Engineer: The target is a RelE/StbE family addiction module toxin.

Target sequence: MAYEIIWQPRATNAAVRFLQEDPQGLAAVYEAVDALGEDPRPRGSFAFGSTDIRRLHVGDYRVLYVIEEAVIRIIVTSLGRVPG

Starting minibinder: MPESFFELLKEFDKKIKESVEKIINFLKEEVKKGNFEKTLRELKEYIKEQEKKGPSPTPTILLRFFLHLLKFYKEESQ

A model of the two together, with the target as the first chain:
Amino acid sequence: MAYEIIWQPRATNAAVRFLQEDPQGLAAVYEAVDALGEDPRPRGSFAFGSTDIRRLHVGDYRVLYVIEEAVIRIIVTSLGRVPG
Amino acid sequence: MPESFFELLKEFDKKIKESVEKIINFLKEEVKKGNFEKTLRELKEYIKEQEKKGPSPTPTILLRFFLHLLKFYKEESQ
Repeated sequence: MAYEIIWQPRATNAAVRFLQEDPQGLAAVYEAVDALGEDPRPRGSFAFGSTDIRRLHVGDYRVLYVIEEAVIRIIVTSLGRVPG
Repeated sequence: MPESFFELLKEFDKKIKESVEKIINFLKEEVKKGNFEKTLRELKEYIKEQEKKGPSPTPTILLRFFLHLLKFYKEESQ
């Protein structure tokens, strides 16, 4: 069963800013985040403090998200771009 | 040289960014005007038409992100 993906407002607002600067890069991010619904812990994702808090690497981007296993839900909490 | 390949690619990139900006502004304004349902229907229909052409490159993913943004701006307007 696929996880529901919910973006927090700060993550969506960051994505809008990145879309304006780097449309192709943000498209890759959105595609990778969408894929988390079927595979919440893919190869490019790493634990960030706990087993349920993850950081997904997509090119120069880093996506912080939380897996809520009990309700089959993923919360995208922030989006950043390195090096920074 | 009157125009280099590099310059043509820069102009392509500029047009993409300009189109993205126009679409973002359009989505915001349609929500403000009370046209959320109409805009949602039209965007979904357009996405469906594009997906009939087979898996497509970056533009189809961006269309799905615009759908996300339309819903996001609707939620913010409440």

Analyst: All structures and binding outcomes here are computed predictions, not laboratory measurements.

Engineer: The first change is F65->Y, in binder helix 4, where the phenylalanine rests against target A15, L19, L26 and Y30. Is this a poorer binder than the starting design?

Analyst: Yes, it is predicted to be poorer. Tyrosine keeps those contacts and reaches target W7, but binder H68 loses target Y30, and binder F72 loses target N13. The added hydroxyl probably suits this hydrophobic patch badly. F65 stays.

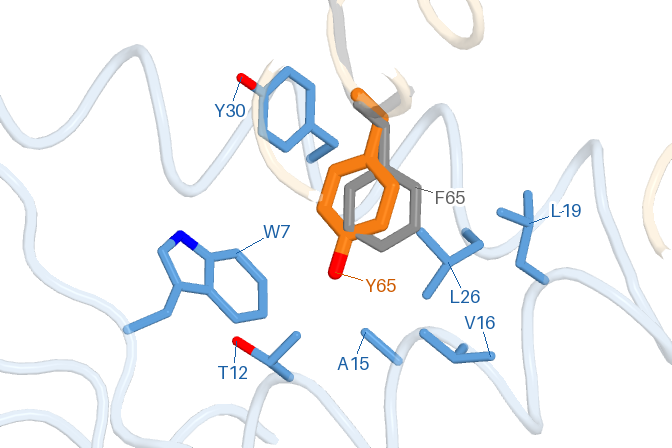
F65->Y near target W7, L19 and Y30, with the old side chain gray, the new one orange and target residues blue. Only one of the repeated predictions is pictured each time, with dashes for its possible hydrogen bonds; the discussion ignores those that don't recur across predictions.

Engineer: Binder E21, in helix 2, has no steady target contact. Is binding enhanced by E21->K?

Analyst: Yes, predicted binding is enhanced. The lysine just grazes target Q20, and binder L62 gains target P23. Reversing the charge may suit a surface carrying the target's acidic E21 and D22. This becomes the running best.

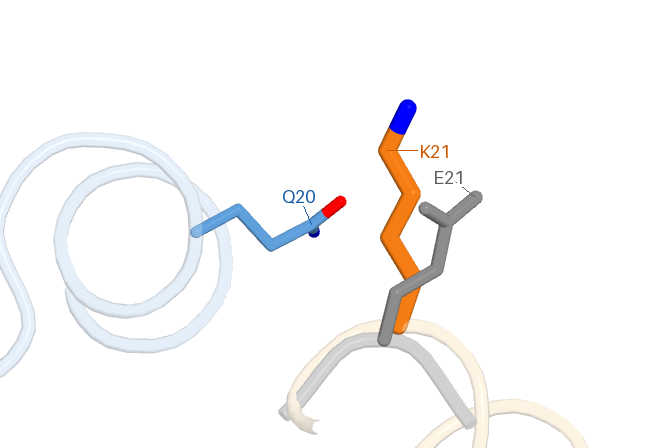
E21->K beside target Q20.

Engineer: K21->I replaces that lysine at the edge of target Q20. Could you help me understand its effect on recognition?

Analyst: Predicted recognition looks essentially the same. Isoleucine also only brushes Q20, so the earlier gain may owe more to removing glutamate than to adding a positive charge. The binder keeps K21.

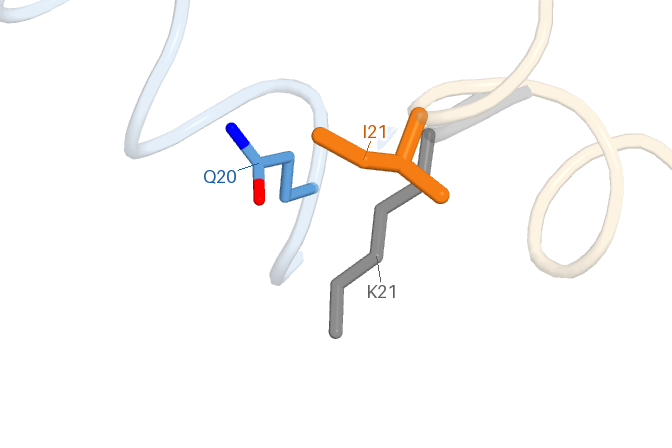
K21->I beside target Q20.

Engineer: Binder F72, in helix 4, lies against target P9, T12 and N13. Does F72->I disrupt association?

Analyst: Yes, modelled association is disrupted. Isoleucine reaches only T12, binder H68 loses its hydrogen bond to that residue, and binder I24 loses target Q20. A short, branched side chain probably cannot cover the surface the ring spans. F72 stays.

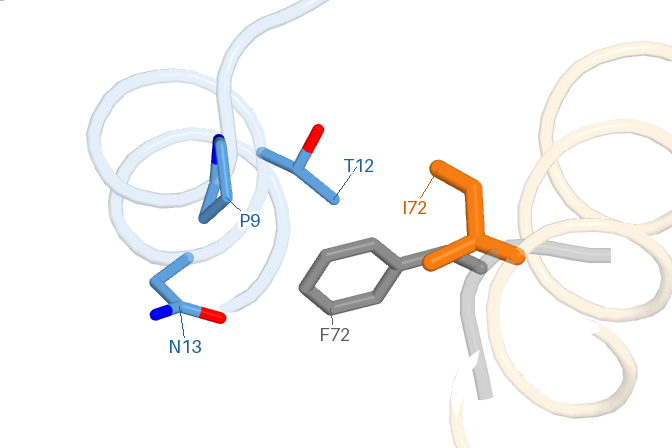
F72->I with target P9, T12 and N13.

Engineer: F72->L puts leucine in place of the same ring on target P9, T12 and N13. Is this a poorer binder than the running best?

Analyst: Yes, much poorer in the prediction, so F72 remains. Leucine likewise touches only T12, suggesting that hydrophobicity without the ring's shape is insufficient. The contacts don't explain why it costs more than isoleucine.

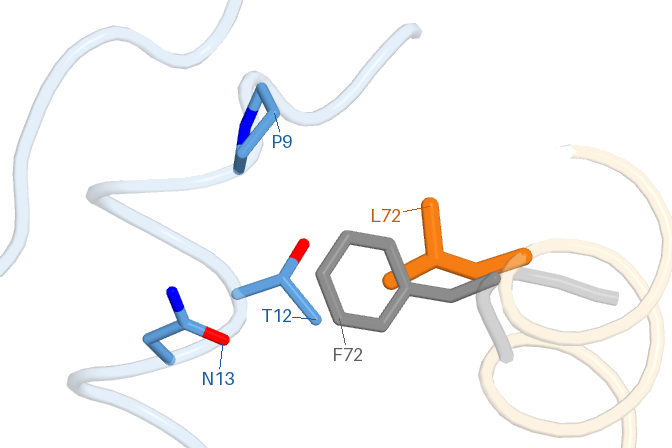
F72->L with target P9, T12 and N13.

Engineer: Binder F65 sits among target A15, L19, L26 and Y30. Is binding enhanced by F65->L?

Analyst: No, predicted binding is diminished. Leucine keeps only L19 and Y30. Binder I24 gains target V16, but binder L62 and F66 lose target L19, and binder H68 loses its bond to target T12. Leucine probably underfills the site, and F65 is retained.

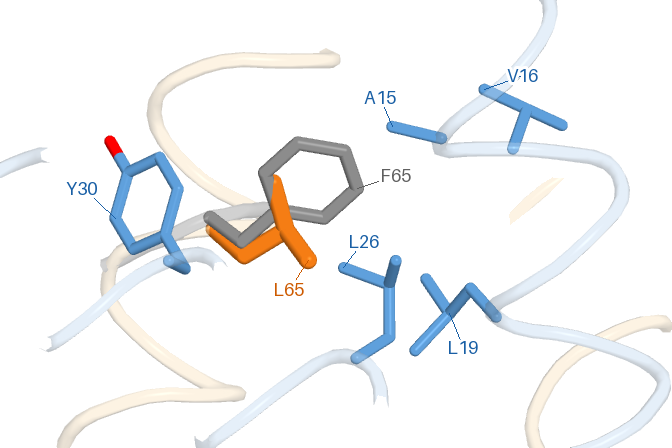
F65->L among target A15, V16, L19, L26 and Y30.

Engineer: Binder I61, in helix 4, touches target A27, Y30 and E31. How does I61->T affect recognition?

Analyst: Recognition looks essentially the same in the model. Threonine holds A27 and Y30 but loses E31, while binder T58 gains target Q24. Its branched shape and methyl group may preserve enough of isoleucine's packing. The running best keeps I61.

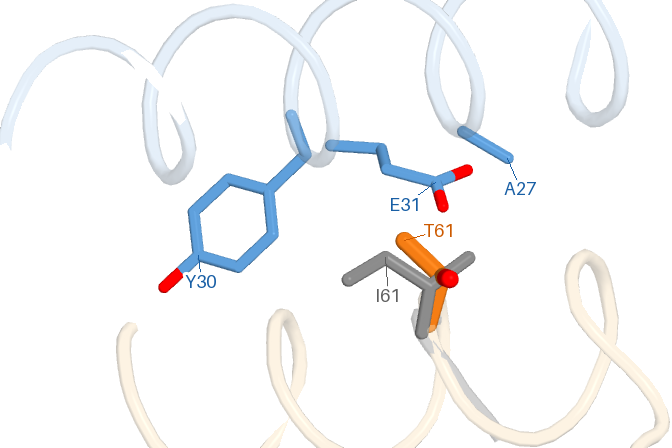
I61->T against target A27, Y30 and E31.

Engineer: Binder P57 lies in a loop, without a consistent target contact. Does P57->R disrupt association?

Analyst: No, association is predicted to be promoted. Arginine has no steady contact either, but binder S56 now hydrogen bonds to target E31, and binder T58 and F65 gain packing against target Q24 and V16, respectively. Removing proline may let the loop settle differently, and the positive charge may complement nearby target acids. This is the new running best, carrying K21 and R57.

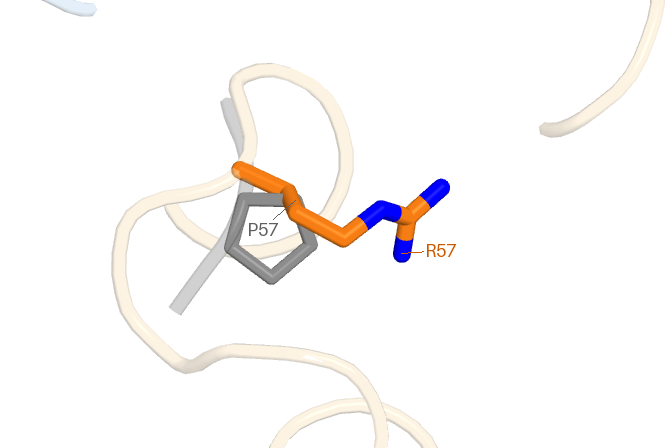
P57->R, with no target residue close enough to be drawn.

Engineer: I61->S shortens the binder side chain that meets target A27, Y30 and E31. Is this design a poorer binder?

Analyst: Yes, it is predicted to be far poorer. Serine hydrogen bonds to the A27 backbone and touches E31, but loses Y30. Despite some gains elsewhere, the bond from binder S56 to target E31 also goes, as does binder T58's packing on target Q24. Since threonine is tolerated in the earlier background, some nonpolar bulk against Y30 seems important. I61 stays.

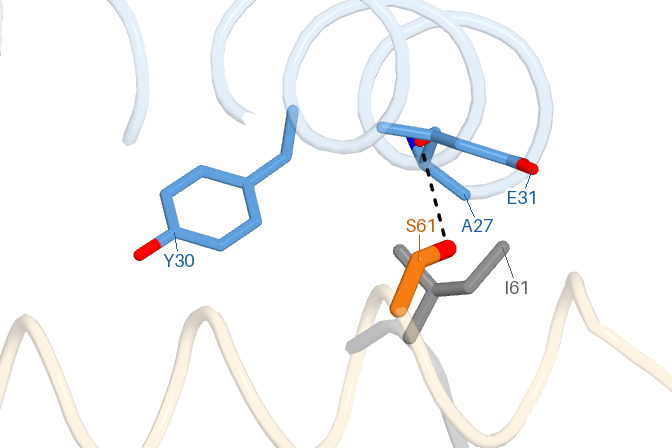
I61->S against target A27, Y30 and E31.

Engineer: Binder I16, in helix 2, leans on target P23. Is binding enhanced by I16->P?

Analyst: No, computed binding is diminished. Proline still touches P23, and binder H68 gains a hydrogen bond to target Y30, but binder S56 loses its bond to target E31. Proline lacks the backbone hydrogen a helix uses, so it may strain helix 2. I16 is kept.

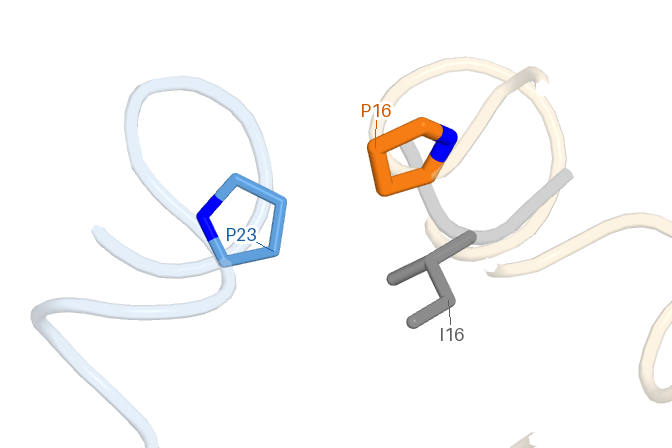
I16->P beside target P23.

Engineer: Binder F65 now contacts target A15, V16, L19, L26 and Y30. I wonder what F65->M does to recognition.

Analyst: Predicted recognition suffers. Methionine keeps all but V16, while binder S56 and H68 lose their hydrogen bonds to the target. A flexible chain probably fills this patch less snugly than a rigid ring. F65 stays.

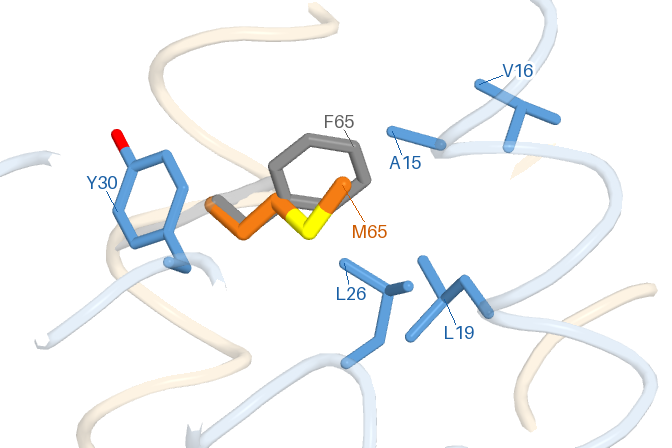
F65->M among target A15, V16, L19, L26 and Y30.

Engineer: Binder T58, at the start of helix 4, touches and hydrogen bonds to target Q24. Does T58->E disrupt association?

Analyst: No, modelled association is about the same. Glutamate lies against Q24 without the hydrogen bond, suggesting that this bond is dispensable. The running best keeps T58.

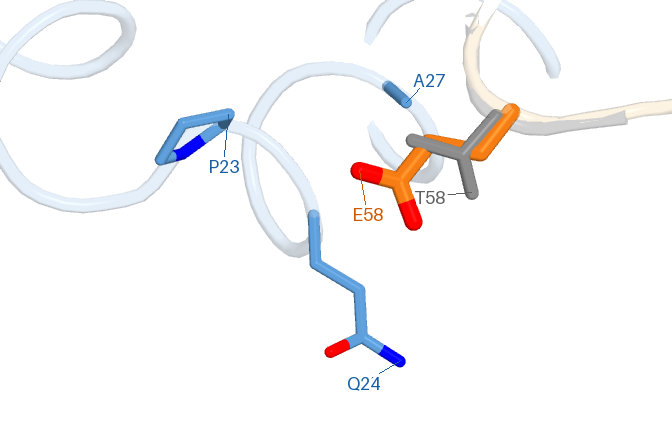
T58->E near target P23, Q24 and A27.

Engineer: T58->Y replaces that same partner of target Q24 with an aromatic residue. Is this a poorer binder than the running best?

Analyst: Yes, it is expected to be poorer. Tyrosine spreads over target P23, Q24 and A27, yet binder S56 loses its bond to target E31. The bulky ring may displace the neighbouring loop, outweighing the added contacts. T58 remains.

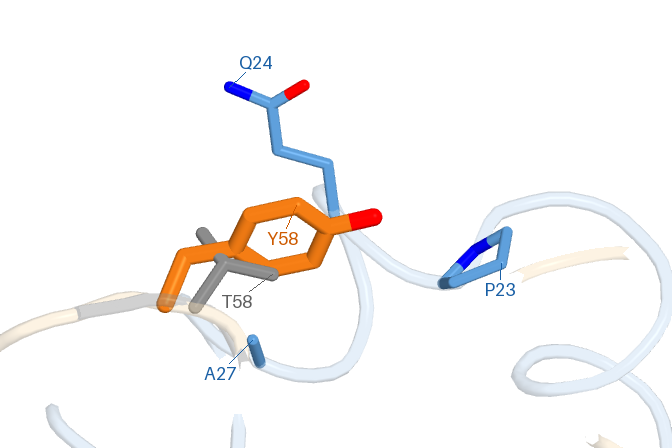
T58->Y near target P23, Q24 and A27.

Engineer: Binder K17, in helix 2, touches target E21 and P23 and hydrogen bonds to that glutamate's backbone. Is binding enhanced by K17->V?

Analyst: No, predicted binding is diminished. Valine retains only P23, and binder S56 loses its bond to target E31. Lysine's reach and charged, hydrogen-bonding tip probably suit this acidic stretch of the target. K17 is kept.

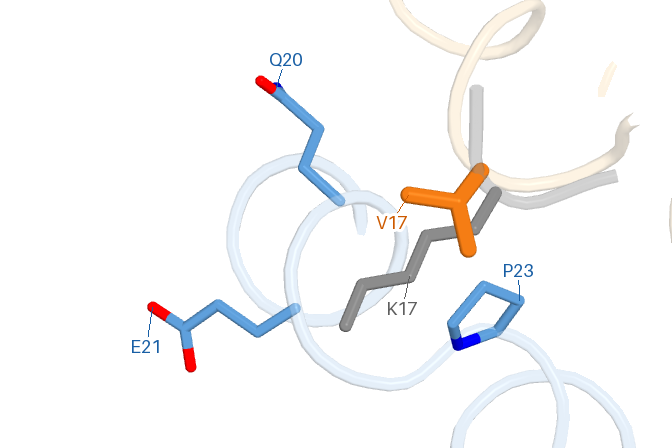
K17->V near target Q20, E21 and P23.

Engineer: With K21 and R57 in the binder, F65 touches target A15, V16, L19, L26 and Y30. How does F65->Y affect recognition in this setting?

Analyst: Predicted recognition suffers greatly. Tyrosine loses V16, binder F72 loses target N13, and binder S56 no longer bonds to target E31. Again the likely difficulty is fitting a hydroxyl into nonpolar surroundings. F65 stays.

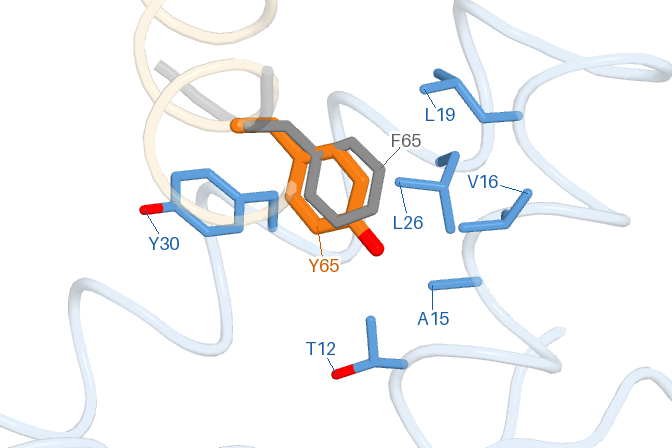
F65->Y among target A15, V16, L19, L26 and Y30.

Engineer: Binder L69, in helix 4, rests on target V16. Does L69->K disrupt association?

Analyst: Yes, predicted association is severely disrupted. The model finds no reliable arrangement for the complex, so new contacts cannot be described. Burying a charge against valine is a plausible cause. L69 is retained.

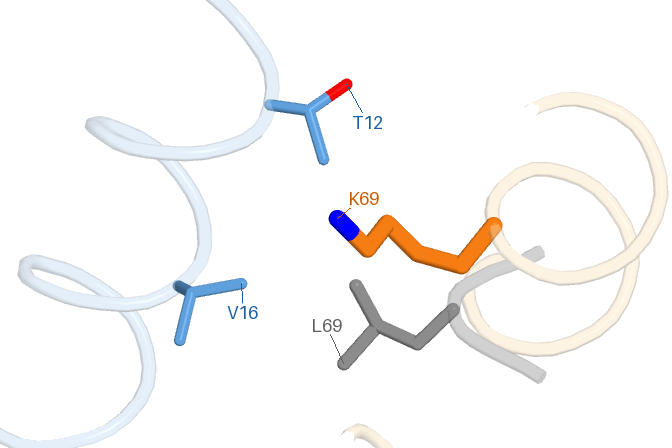
L69->K near target T12 and V16.

Engineer: Binder F72 still covers target P9, T12 and N13. With R57 present, does F72->L make a poorer binder?

Analyst: Yes, a far poorer one by prediction. Leucine holds only T12, and binder S56 and H68 lose their hydrogen bonds to the target, although binder T58 gains target A27. The broad ring appears to matter in both backgrounds, and F72 stays.

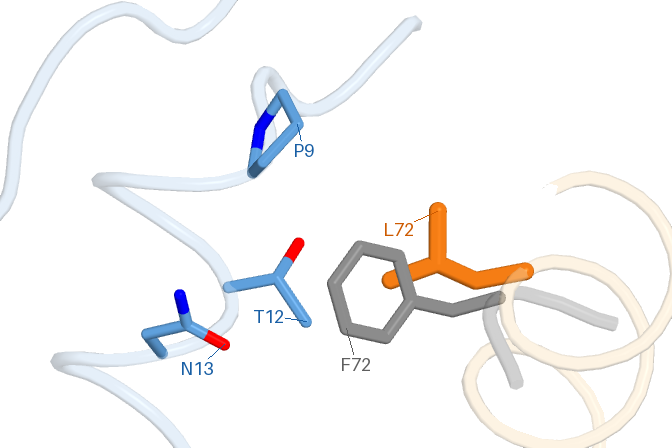
F72->L with target P9, T12 and N13.

Engineer: Which design is best overall?

Analyst: The one carrying E21->K and P57->R, which is predicted to bind far better than the start, with a confidently modelled interface.

Final sequence: MPESFFELLKEFDKKIKESVKKIINFLKEEVKKGNFEKTLRELKEYIKEQEKKGPSRTPTILLRFFLHLLKFYKEESQ

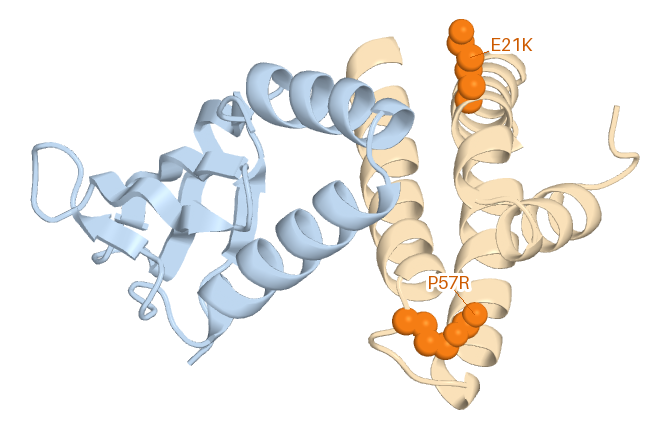
The whole final complex, with the target pale blue, the binder pale orange and the changed side chains, K21 and R57, as orange spheres.

Engineer: What does this target want from a binder?

Analyst: The predictions favor a hydrophobic face on binder helix 4. Phenylalanine at 65 fits target A15, V16, L19, L26 and Y30 better than leucine, methionine or tyrosine. Phenylalanine at 72 spans target P9, T12 and N13, where leucine and isoleucine fall short. Binder position 69 suits leucine against target V16, and 61 suits isoleucine or threonine reaching target Y30.

Around that core, they favor binder K17 bonding to the backbone of target E21, lysine or isoleucine over glutamate at binder position 21, and arginine over proline at 57, even though those last two positions make little or no direct contact. Binder position 58 accepts threonine or glutamate. The predictions argue against tyrosine there, serine at 61, lysine at 69, valine at 17 and proline at 16 within helix 2.